Target, a DUF1653 domain-containing protein from Faecalibaculum rodentium: MSCIGFDTLHIGGQYRHFKGDVYTVIGAANDVDDMNSPLVVYMDASGILWARRLSDFMSEVDREKYPDADQDTRFKYIGERVEAV

Starting antibody Fv, numbered sequentially along each chain: VH: QVHLVQSGSELKKPGASVKVSCKASGYTNGNQTFKWVRQAPGQGLEWMGWINELIGLPAYAQGFTGRFVFSLDTSVDTAFLEISSLKTEDTGIYYCATVDLKNVLKSGHHGSDYEVWGRGTLVTVSS VL: QSVLTQPPSASGTPGQSVNISCSGSSSYVLGTSVYWYQQLPGTAPKLLIYRNKERPSGVPDRFSGSKSDTSASLAISGLRSEDEADYYCATFDYRQSVWLFGGGTKLTVL

In silico complex, binder last:
């Protein structure tokens, strides 16, 4: 058994959604109303902040619905942002 | 539906300043992000950066540091672009854009399928 | 410096098809999804294609998009005179955290 959540989440990391867009994970938080279901806060390429359950963020692509997806996870870690000079 | 209304055309001399406004109506959640795009006469589009309403922290593209300032007045749902020390090369149309978050589909994935643009503000800098 | 390259012009006759290409200066530049904008004369840009191939509500299905590792293409079938416009590809350069626009393609319908 593993706690997949915070141990595998790269804070500040870039994640590609299986539909193509890239997101930056800003952080993770406990939910005071559901302490067993933490949240991920992330930013899209338009600069908008979103929140999603960590379990949903780390979940796999539904291959019945999306058989052609070229990654197994809904969000795939692709590295860190490179700071501009 | 979100609508963006930009301030009117500006005619300025080099060295002056200008402040372009972008007023949003029809959104309510306080987490909009306004992006700014420049188009010089006869040229293509240039992304200048954005400002997120919730954080208030602007991000600028490399070519838009120093003289370009994004700001917000959340009490009137208005984003601003201020350009100081105007140069003739600043002549162009300045667009603001945002995403209509009310219409973003929940079931799939966040998208810009409801991206909304202002009509643009012409800034002319000539001596 | 990362760039997106488009042909400066394209043309076609009514009823035919045209493709507008968009290529990245390196493979990572198109490492995220590609967006297409249509700009009719004298108007603001309008989102035409998002996430490589998706159409916003109201965009006809004769507009379609595709993407490979280093290039993207906008296809317009059944050309009409009202398709005469400038077309821009755009992508998010995730290493620099900036949006890039292509230089634009002026489409003429003859």
């Amino acid at each position: 058994m593993s706690c997949i959540g915070f141990d595998t989440l790269h804070i500040g990391g870039q994640y590609r959604h299986f539909k193509g867009d890239v997101y930056t994970v800003i952080g993770a938080a406990n939910d005071v109303d559901d302490m067993n279901s933490p949240l991920v806060v992330y930013m899209d390429a338009s600069g908008i902040l979103w929140a999603r359950r960590l379990s949903d963020f780390m979940s796999e692509v539904d291959r019945e619905k999306y058989p052609d997806a070229d990654q197994d996870t809904r969000f795939k870690y692709i590295g860190e942002r490179v700071e501009a000079v | 539906q979100v609508h963006l209304v930009q301030s009117g055309s500006e005619l300025k001399k080099p060295g002056a300043s200008v402040k372009v406004s972008c007023k949003a109506s029809g959104y309510t959640n306080g987490n909009q992000t306004f992006k700014w795009v420049r188009q010089a006469p006869g040229q293509g589009l240039e992304w200048m950066g954005w400002i997120n309403e919730l954080i208030g922290l602007p991000a600028y593209a490399q070519g838009f540091t120093g003289r370009f300032v994004f700001s917000l007045d959340t009490s009137v749902d208005t984003a601003f672009l201020e350009i100081s020390s105007l140069k003739t090369e600043d002549t162009g149309i300045y667009y603001c854009a945002t995403v209509d978050l009310k219409n973003v589909l929940k079931s799939g994935h966040h998208g810009s399928d409801y991206e909304v643009w202002g009509r643009g503000t012409l800034v002319t800098v000539s001596s | 410096q990362s760039v997106l390259t488009q042909p400066p012009s394209a043309s076609g006759t009514p009823g035919q098809s045209v493709n507008i290409s968009c290529s990245g200066s390196s493979s990572y530049v198109l490492g995220t999804s590609v967006y297409w904008y249509q700009q009719l004369p004298g108007t603001a840009p309008k989102l035409l294609i998002y996430r490589n191939k998706e159409r916003p509500s109201g965009v006809p299905d004769r507009f379609s998009g595709s993407k490979s590792d280093t290039s993207a293409s906008l296809a317009i079938s059944g050309l009409r005179s009202e398709d005469e416009a400038d077309y821009y590809c755009a992508t998010f350069d995730y290493r620099q955290s900036v949006w890039l626009f292509g230089g634009g393609t002026k489409l003429t319908v003859l």

The site includes two largely strand-forming stretches of the target. Gln14 to Tyr23 is rich in charge and mainly faces the light chain, while Tyr42 to Trp50 is more hydrophobic and mainly faces the heavy chain. All structures and binding changes here are computational predictions, not observations. Each candidate is built from, and compared with, the best design so far, called the baseline.

## Candidate 1

Light-chain Arg95 packs on target Val82 and shares a backbone hydrogen bond with it. Is p.Arg95Ile predicted to enhance affinity, reduce it or be neutral?

It is about neutral, so the baseline stands. Isoleucine keeps both contacts, suggesting that neither needs arginine's charge.

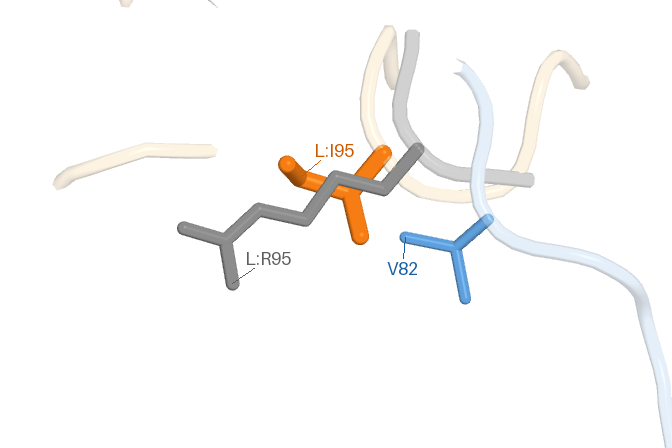
Light-chain p.Arg95Ile beside Val82, with the old side chain gray, the new one orange and target residues blue. Here and below, any dashes link polar atoms that lie close in one sampled model; the text follows the consensus of the predictions, so the two can differ.

## Candidate 2

Heavy-chain Ile55 rests on target Leu49, and light-chain Gly31 grazes target Arg16. Do p.Ile55Leu and p.Gly31Asp together reduce predicted binding?

No, they increase it, and both join the baseline. Leu55 still meets Leu49, while Asp31 hydrogen-bonds to Arg16 through its backbone. An acid near arginine plausibly helps, though neither mutation is tested alone.

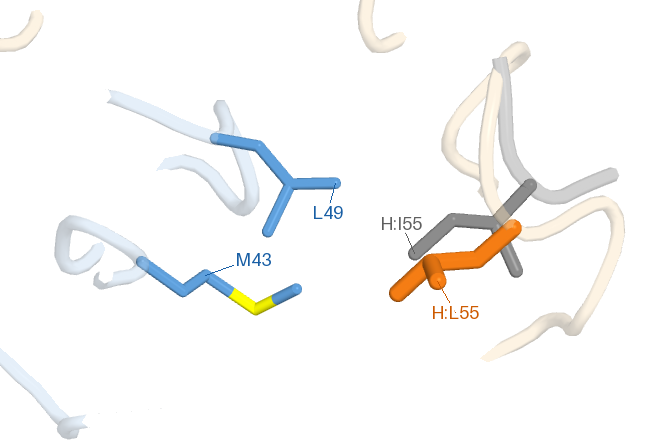
Heavy-chain p.Ile55Leu near target Met43 and Leu49.

## Candidate 3

Heavy-chain Thr33 hydrogen-bonds to the backbone of target Gly47, and heavy-chain Val99 touches target Ile48. With p.Thr33Val and p.Val99Trp, would the modelled complex be more or less stable?

About equally stable, and neither is kept. Both new side chains contact Ile48, and Trp99 reaches target Ser46. Hydrogen bonds from heavy-chain positions 31 and 33 disappear, perhaps cancelling the extra packing.

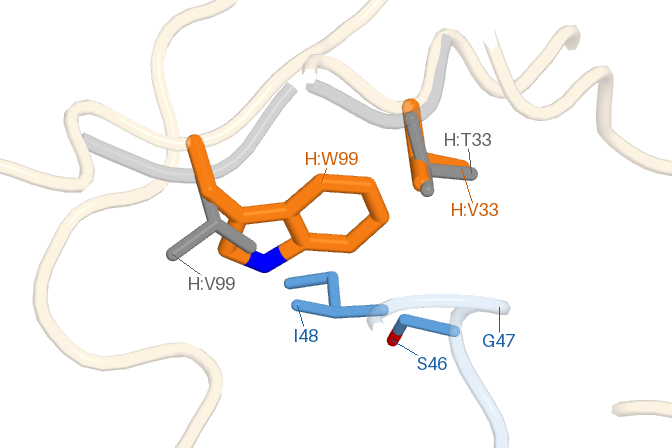
Heavy-chain p.Thr33Val and p.Val99Trp around target Ser46, Gly47 and Ile48.

## Candidate 4

Light-chain Tyr35 hydrogen-bonds to target Asp21, and light-chain Phe92 lies against target Ala45. Do p.Tyr35Lys and p.Phe92Leu bring stronger predicted binding?

No, it weakens greatly, and the pair is dropped. The complex cannot be modelled reliably, so no contacts explain the loss. Removing two aromatic rings may leave the interface poorly supported.

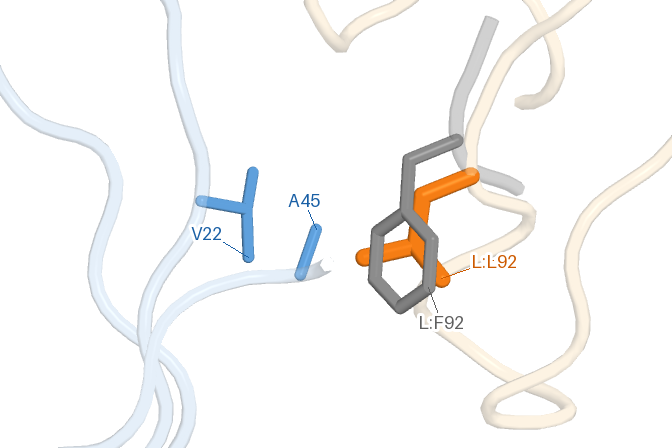
Light-chain p.Phe92Leu with target Val22 and Ala45.

## Candidate 5

Heavy-chain Gly108 and His109, in CDR-H3, have no lasting contact with the target. How should the predicted effect of p.Gly108Asp with p.His109Asp be categorised?

It is affinity-enhancing, and both enter the baseline. Asp108 forms a salt bridge with target Lys65, and Asp109 with target Lys19. The loop probably benefits from complementing this positive patch.

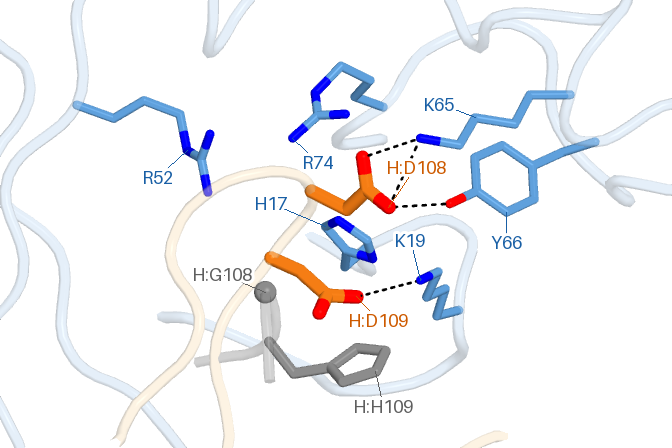
Heavy-chain p.Gly108Asp and p.His109Asp amid target residues including Lys19, Arg52 and Lys65.

## Candidate 6

Heavy-chain Leu55 touches target Leu49. Heavy-chain His110 nestles against target Tyr23, Tyr42 and Trp50, hydrogen-bonding to Tyr42. Do p.Leu55Ile and p.His110Ser lower predicted binding?

Yes, and the baseline is unchanged. Ile55 retains its contact, but Ser110 loses steady touch with the target. The missing histidine ring is the likelier cause, although the reversion at 55 may contribute.

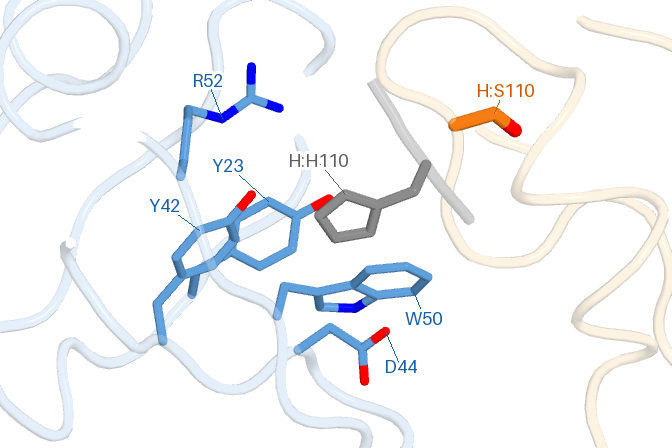
Heavy-chain p.His110Ser near target Tyr23, Tyr42 and Trp50.

## Candidate 7

Light-chain Thr32 contacts target Val22, and light-chain Arg51 forms a salt bridge with target Asp21. Would p.Thr32Ile and p.Arg51Tyr make the predicted complex more or less stable?

Less stable, so both are discarded. Ile32 still meets Val22, and Tyr51 lies against target Lys19 and Asp21 without a charge to offer. Salt bridges from heavy-chain Asp109 to Lys19 and from light-chain Asp31 to target Arg16 also vanish, so lost charge pairing is a plausible cause.

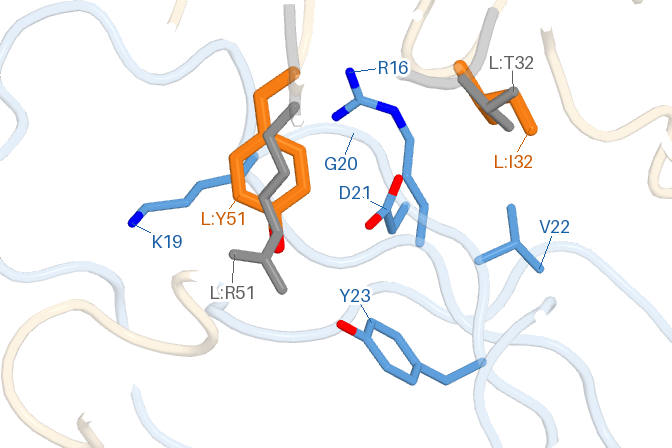
Light-chain p.Thr32Ile and p.Arg51Tyr beside target Lys19, Asp21 and Val22.

## Candidate 8

Light-chain Phe92 sits against target Ala45. Is p.Phe92Tyr expected to bind more strongly than the baseline?

No, predicted binding roughly matches the baseline, which stays. Tyrosine keeps the same contact, and its hydroxyl appears to add little.

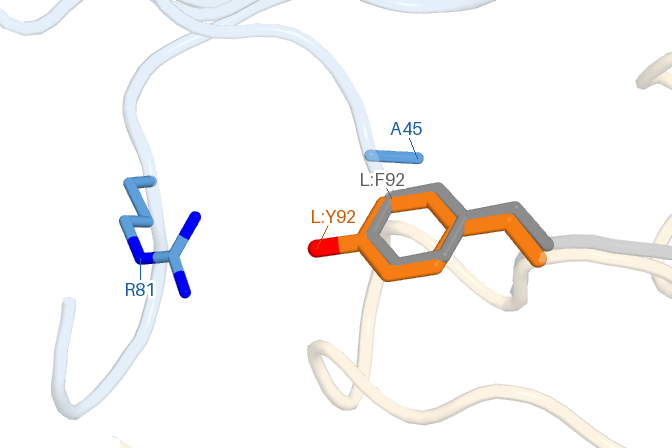
Light-chain p.Phe92Tyr near target Ala45 and Arg81.

## Candidate 9

Heavy-chain Asn52 hydrogen-bonds to the backbone of target Gly47, while heavy-chain His110 meets target Tyr23, Tyr42 and Trp50. Are p.Asn52Phe and p.His110Thr together predicted to raise affinity, lower it or leave it alone?

They lower it and are set aside. Phe52 gives up the hydrogen bond and rests on target Met43 and Gly47. Thr110 hydrogen-bonds to both tyrosines but packs only against Trp50. Heavy-chain Leu55 and Leu101 also lose contacts, suggesting a looser hydrophobic fit.

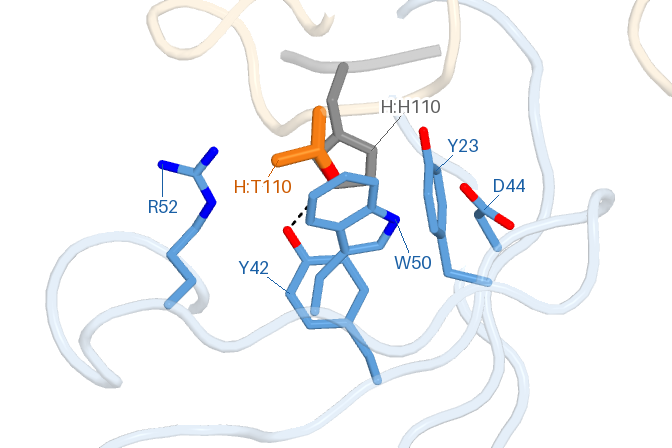
Heavy-chain p.His110Thr with target Tyr23, Tyr42 and Trp50.

## Candidate 10

Heavy-chain Asn31 and Thr33 hydrogen-bond to the target backbone at Leu49 and Gly47, while heavy-chain Asp108 and Asp109 pair with target Lys65 and Lys19. Do p.Asn31Gln, p.Thr33Phe, p.Asp108Phe and p.Asp109Gln reduce predicted binding?

Yes, and none is retained. Gln31 keeps its hydrogen bond, Phe33 trades Gly47 for target Ile48, and Phe108 and Gln109 find no steady partners. Losing both acids probably matters, though four simultaneous mutations obscure the cause.

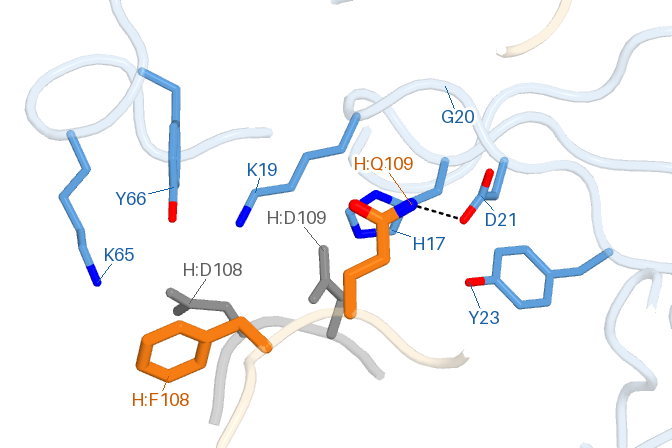
Heavy-chain p.Asp108Phe and p.Asp109Gln among target residues including Lys19 and Lys65.

## Candidate 11

Heavy-chain Leu105 has no steady target contact. Light-chain Ser33 hydrogen-bonds along target Lys19 to Asp21, light-chain Phe92 touches target Ala45, and light-chain Tyr94 meets target Gln14, Val22 and Ile78. With p.Leu105Pro, p.Ser33Ala, p.Phe92Tyr and p.Tyr94Glu, would the modelled complex gain or lose stability?

It gains stability, and all four join the baseline. Pro105 stays clear of the target, Ala33 keeps a backbone hydrogen bond with target Gly20, and Tyr92 also reaches Val22. Glu94 takes over the salt bridge to target Arg16 from light-chain Asp31, and light-chain Thr32 now hydrogen-bonds to that arginine. This arrangement may explain the gain, but only p.Phe92Tyr has been tested alone, with little effect.

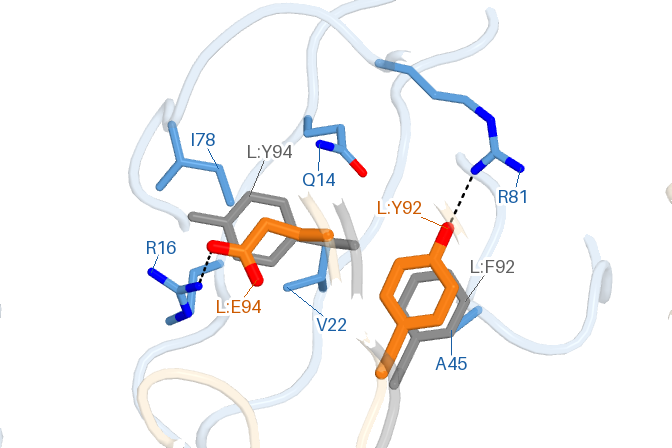
Light-chain p.Tyr94Glu and p.Phe92Tyr near target Gln14, Arg16, Val22 and Ala45.

## Candidate 12

Heavy-chain Trp50 covers target Met43, Ser46 and Gly47. Does p.Trp50Tyr bring stronger predicted binding?

Yes, and it is carried forward. Tyr50 keeps Ser46 and Gly47 but releases Met43. A smaller ring may suit this turn better, though the contacts alone do not explain the gain.

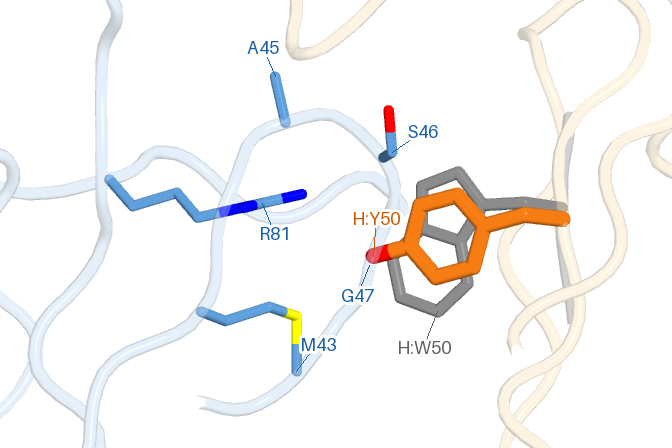
Heavy-chain p.Trp50Tyr beside target Met43, Ser46 and Gly47.

## Candidate 13

Light-chain Tyr92 packs against target Val22 and Ala45. How should the predicted effect of p.Tyr92Gly be classed?

It is affinity-reducing, so Tyr92 stays. Glycine only brushes Ala45, and heavy-chain contacts rearrange, with Asn52 losing its hydrogen bond to target Gly47. The ring probably both fills space and steadies the wider interface.

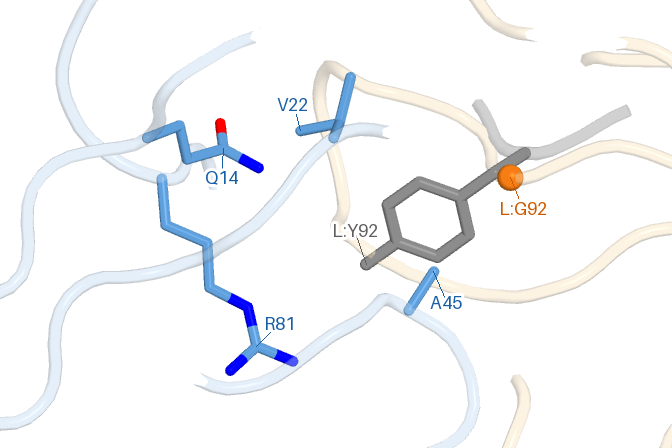
Light-chain p.Tyr92Gly near target Val22 and Ala45.

## Candidate 14

Heavy-chain Val104 touches target Trp50. In the light chain, Ala33 meets target Gly20, Asn52 grazes target Lys19, and Tyr92 contacts target Val22 and Ala45. Do p.Val104Thr, p.Ala33Asn, p.Asn52Ser and p.Tyr92Gly weaken predicted binding?

Yes, sharply, and the baseline holds. Thr104 and Ser52 lack steady contacts, and Gly92 again only skims Ala45. Asn33 hydrogen-bonds to target Lys19 and Asp21 but loses the backbone bond to Gly20. The drop exceeds that of p.Tyr92Gly alone, suggesting that the other three add a net cost.

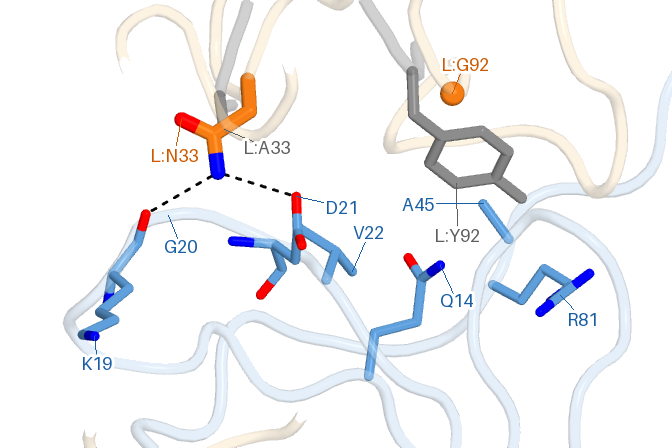
Light-chain p.Ala33Asn and p.Tyr92Gly with target Lys19 to Val22 and Ala45.

## Candidate 15

Heavy-chain Thr33 and Tyr50 both meet target Gly47, and light-chain Ala33 meets target Gly20. Heavy-chain Asp108 now pairs with target Lys19 and also contacts His17, Phe18, Arg52 and Tyr66. Would heavy-chain p.Thr33Val, p.Tyr50Trp and p.Asp108Pro, with light-chain p.Ala33Ser, make the predicted complex more or less stable?

Much less stable, and all are dropped. Pro108 keeps only a backbone hydrogen bond to target Arg52, and Val33 loses its hydrogen bond to Gly47. Trp50 reverses an earlier gain, while Ser33 regains polar contacts. Dismantling the Asp108 network is probably part of the cost.

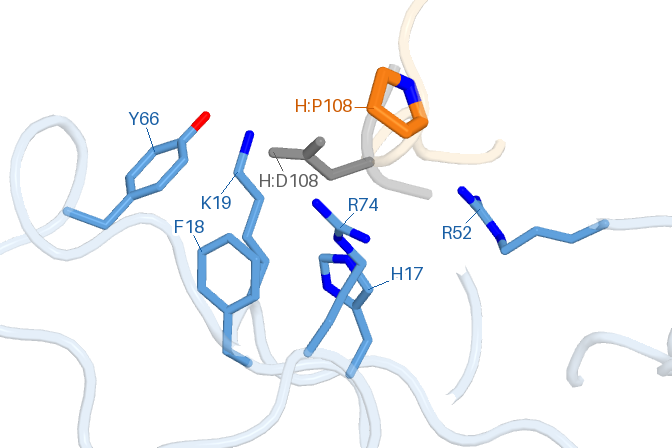
Heavy-chain p.Asp108Pro among target His17, Phe18, Lys19, Arg52, Tyr66 and Arg74.

## Candidate 16

Heavy-chain Asp108 and Asp109 both engage target Lys19. Light-chain Asp31 hydrogen-bonds to target Arg16, and light-chain Tyr92 rests on target Val22 and Ala45. Do p.Asp108Asn, p.Asp109Asn, p.Asp31Glu and p.Tyr92Thr strengthen predicted binding?

No, it weakens, and none is adopted. Asn108 disengages, Asn109 hydrogen-bonds to target Arg52, Glu31 scarcely reaches Arg16, and Thr92 keeps only Ala45. Asparagine resembles aspartate in shape, hinting that charge matters, but the light-chain mutations could also be responsible.

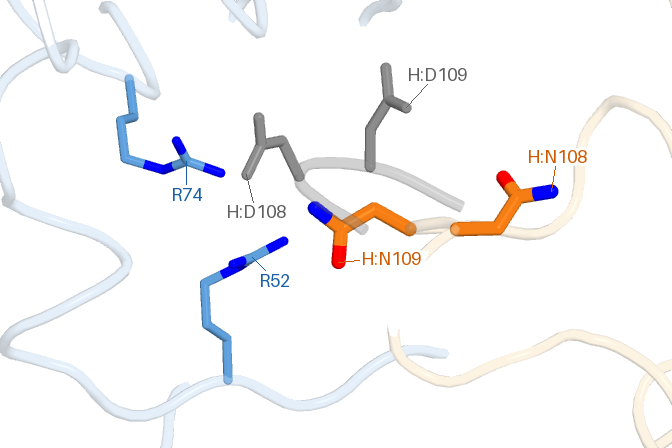
Heavy-chain p.Asp108Asn and p.Asp109Asn near target Arg52 and Arg74, with the old binder overlaid on the new pose.

## What the predictions favor

The best design is candidate 12, with a confidently modelled interface and far stronger predicted binding than the starting antibody: VH: QVHLVQSGSELKKPGASVKVSCKASGYTNGNQTFKWVRQAPGQGLEWMGYINELLGLPAYAQGFTGRFVFSLDTSVDTAFLEISSLKTEDTGIYYCATVDLKNVPKSDDHGSDYEVWGRGTLVTVSS VL: QSVLTQPPSASGTPGQSVNISCSGSSSYVLDTAVYWYQQLPGTAPKLLIYRNKERPSGVPDRFSGSKSDTSASLAISGLRSEDEADYYCATYDERQSVWLFGGGTKLTVL

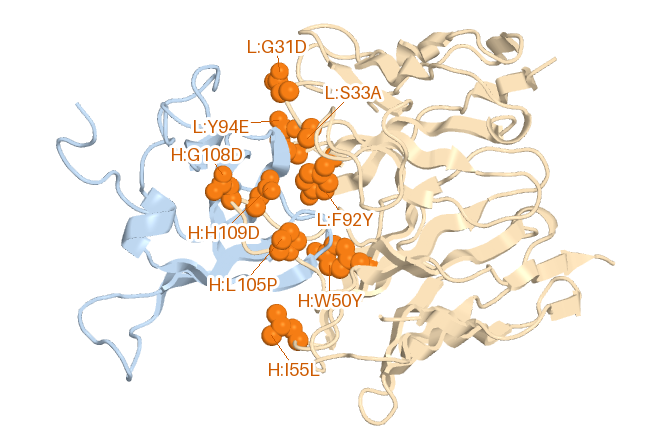
The final complex, with the target pale blue, the binder pale orange and side chains that differ from the start as orange spheres.

The predictions favor acids facing the target's basic residues: heavy-chain Asp108 and Asp109 near Lys19, and light-chain Asp31 and Glu94 near Arg16. Target Asp21 is met by light-chain Arg51 and Tyr35, with a small light-chain Ala33 beside Gly20.

They also favor rings at heavy-chain 110, where histidine meets target Tyr42 and Trp50, and at light-chain 92, over target Val22 and Ala45. Tyrosine outperforms tryptophan at heavy-chain 50. Polar heavy-chain Thr33 and Asn52 hold the backbone of target Gly47, while aliphatic heavy-chain Leu55, Val99, Leu101 and Val104 cover target Ile48 to Trp50.

The predictions argue against neutralising the CDR-H3 acids, removing the partners of target Asp21, or giving up the rings at light-chain 92 and heavy-chain 110. Only the preferences at heavy-chain 50 and light-chain 92 rest on single mutations; the rest are inferred from combinations and modelled contacts.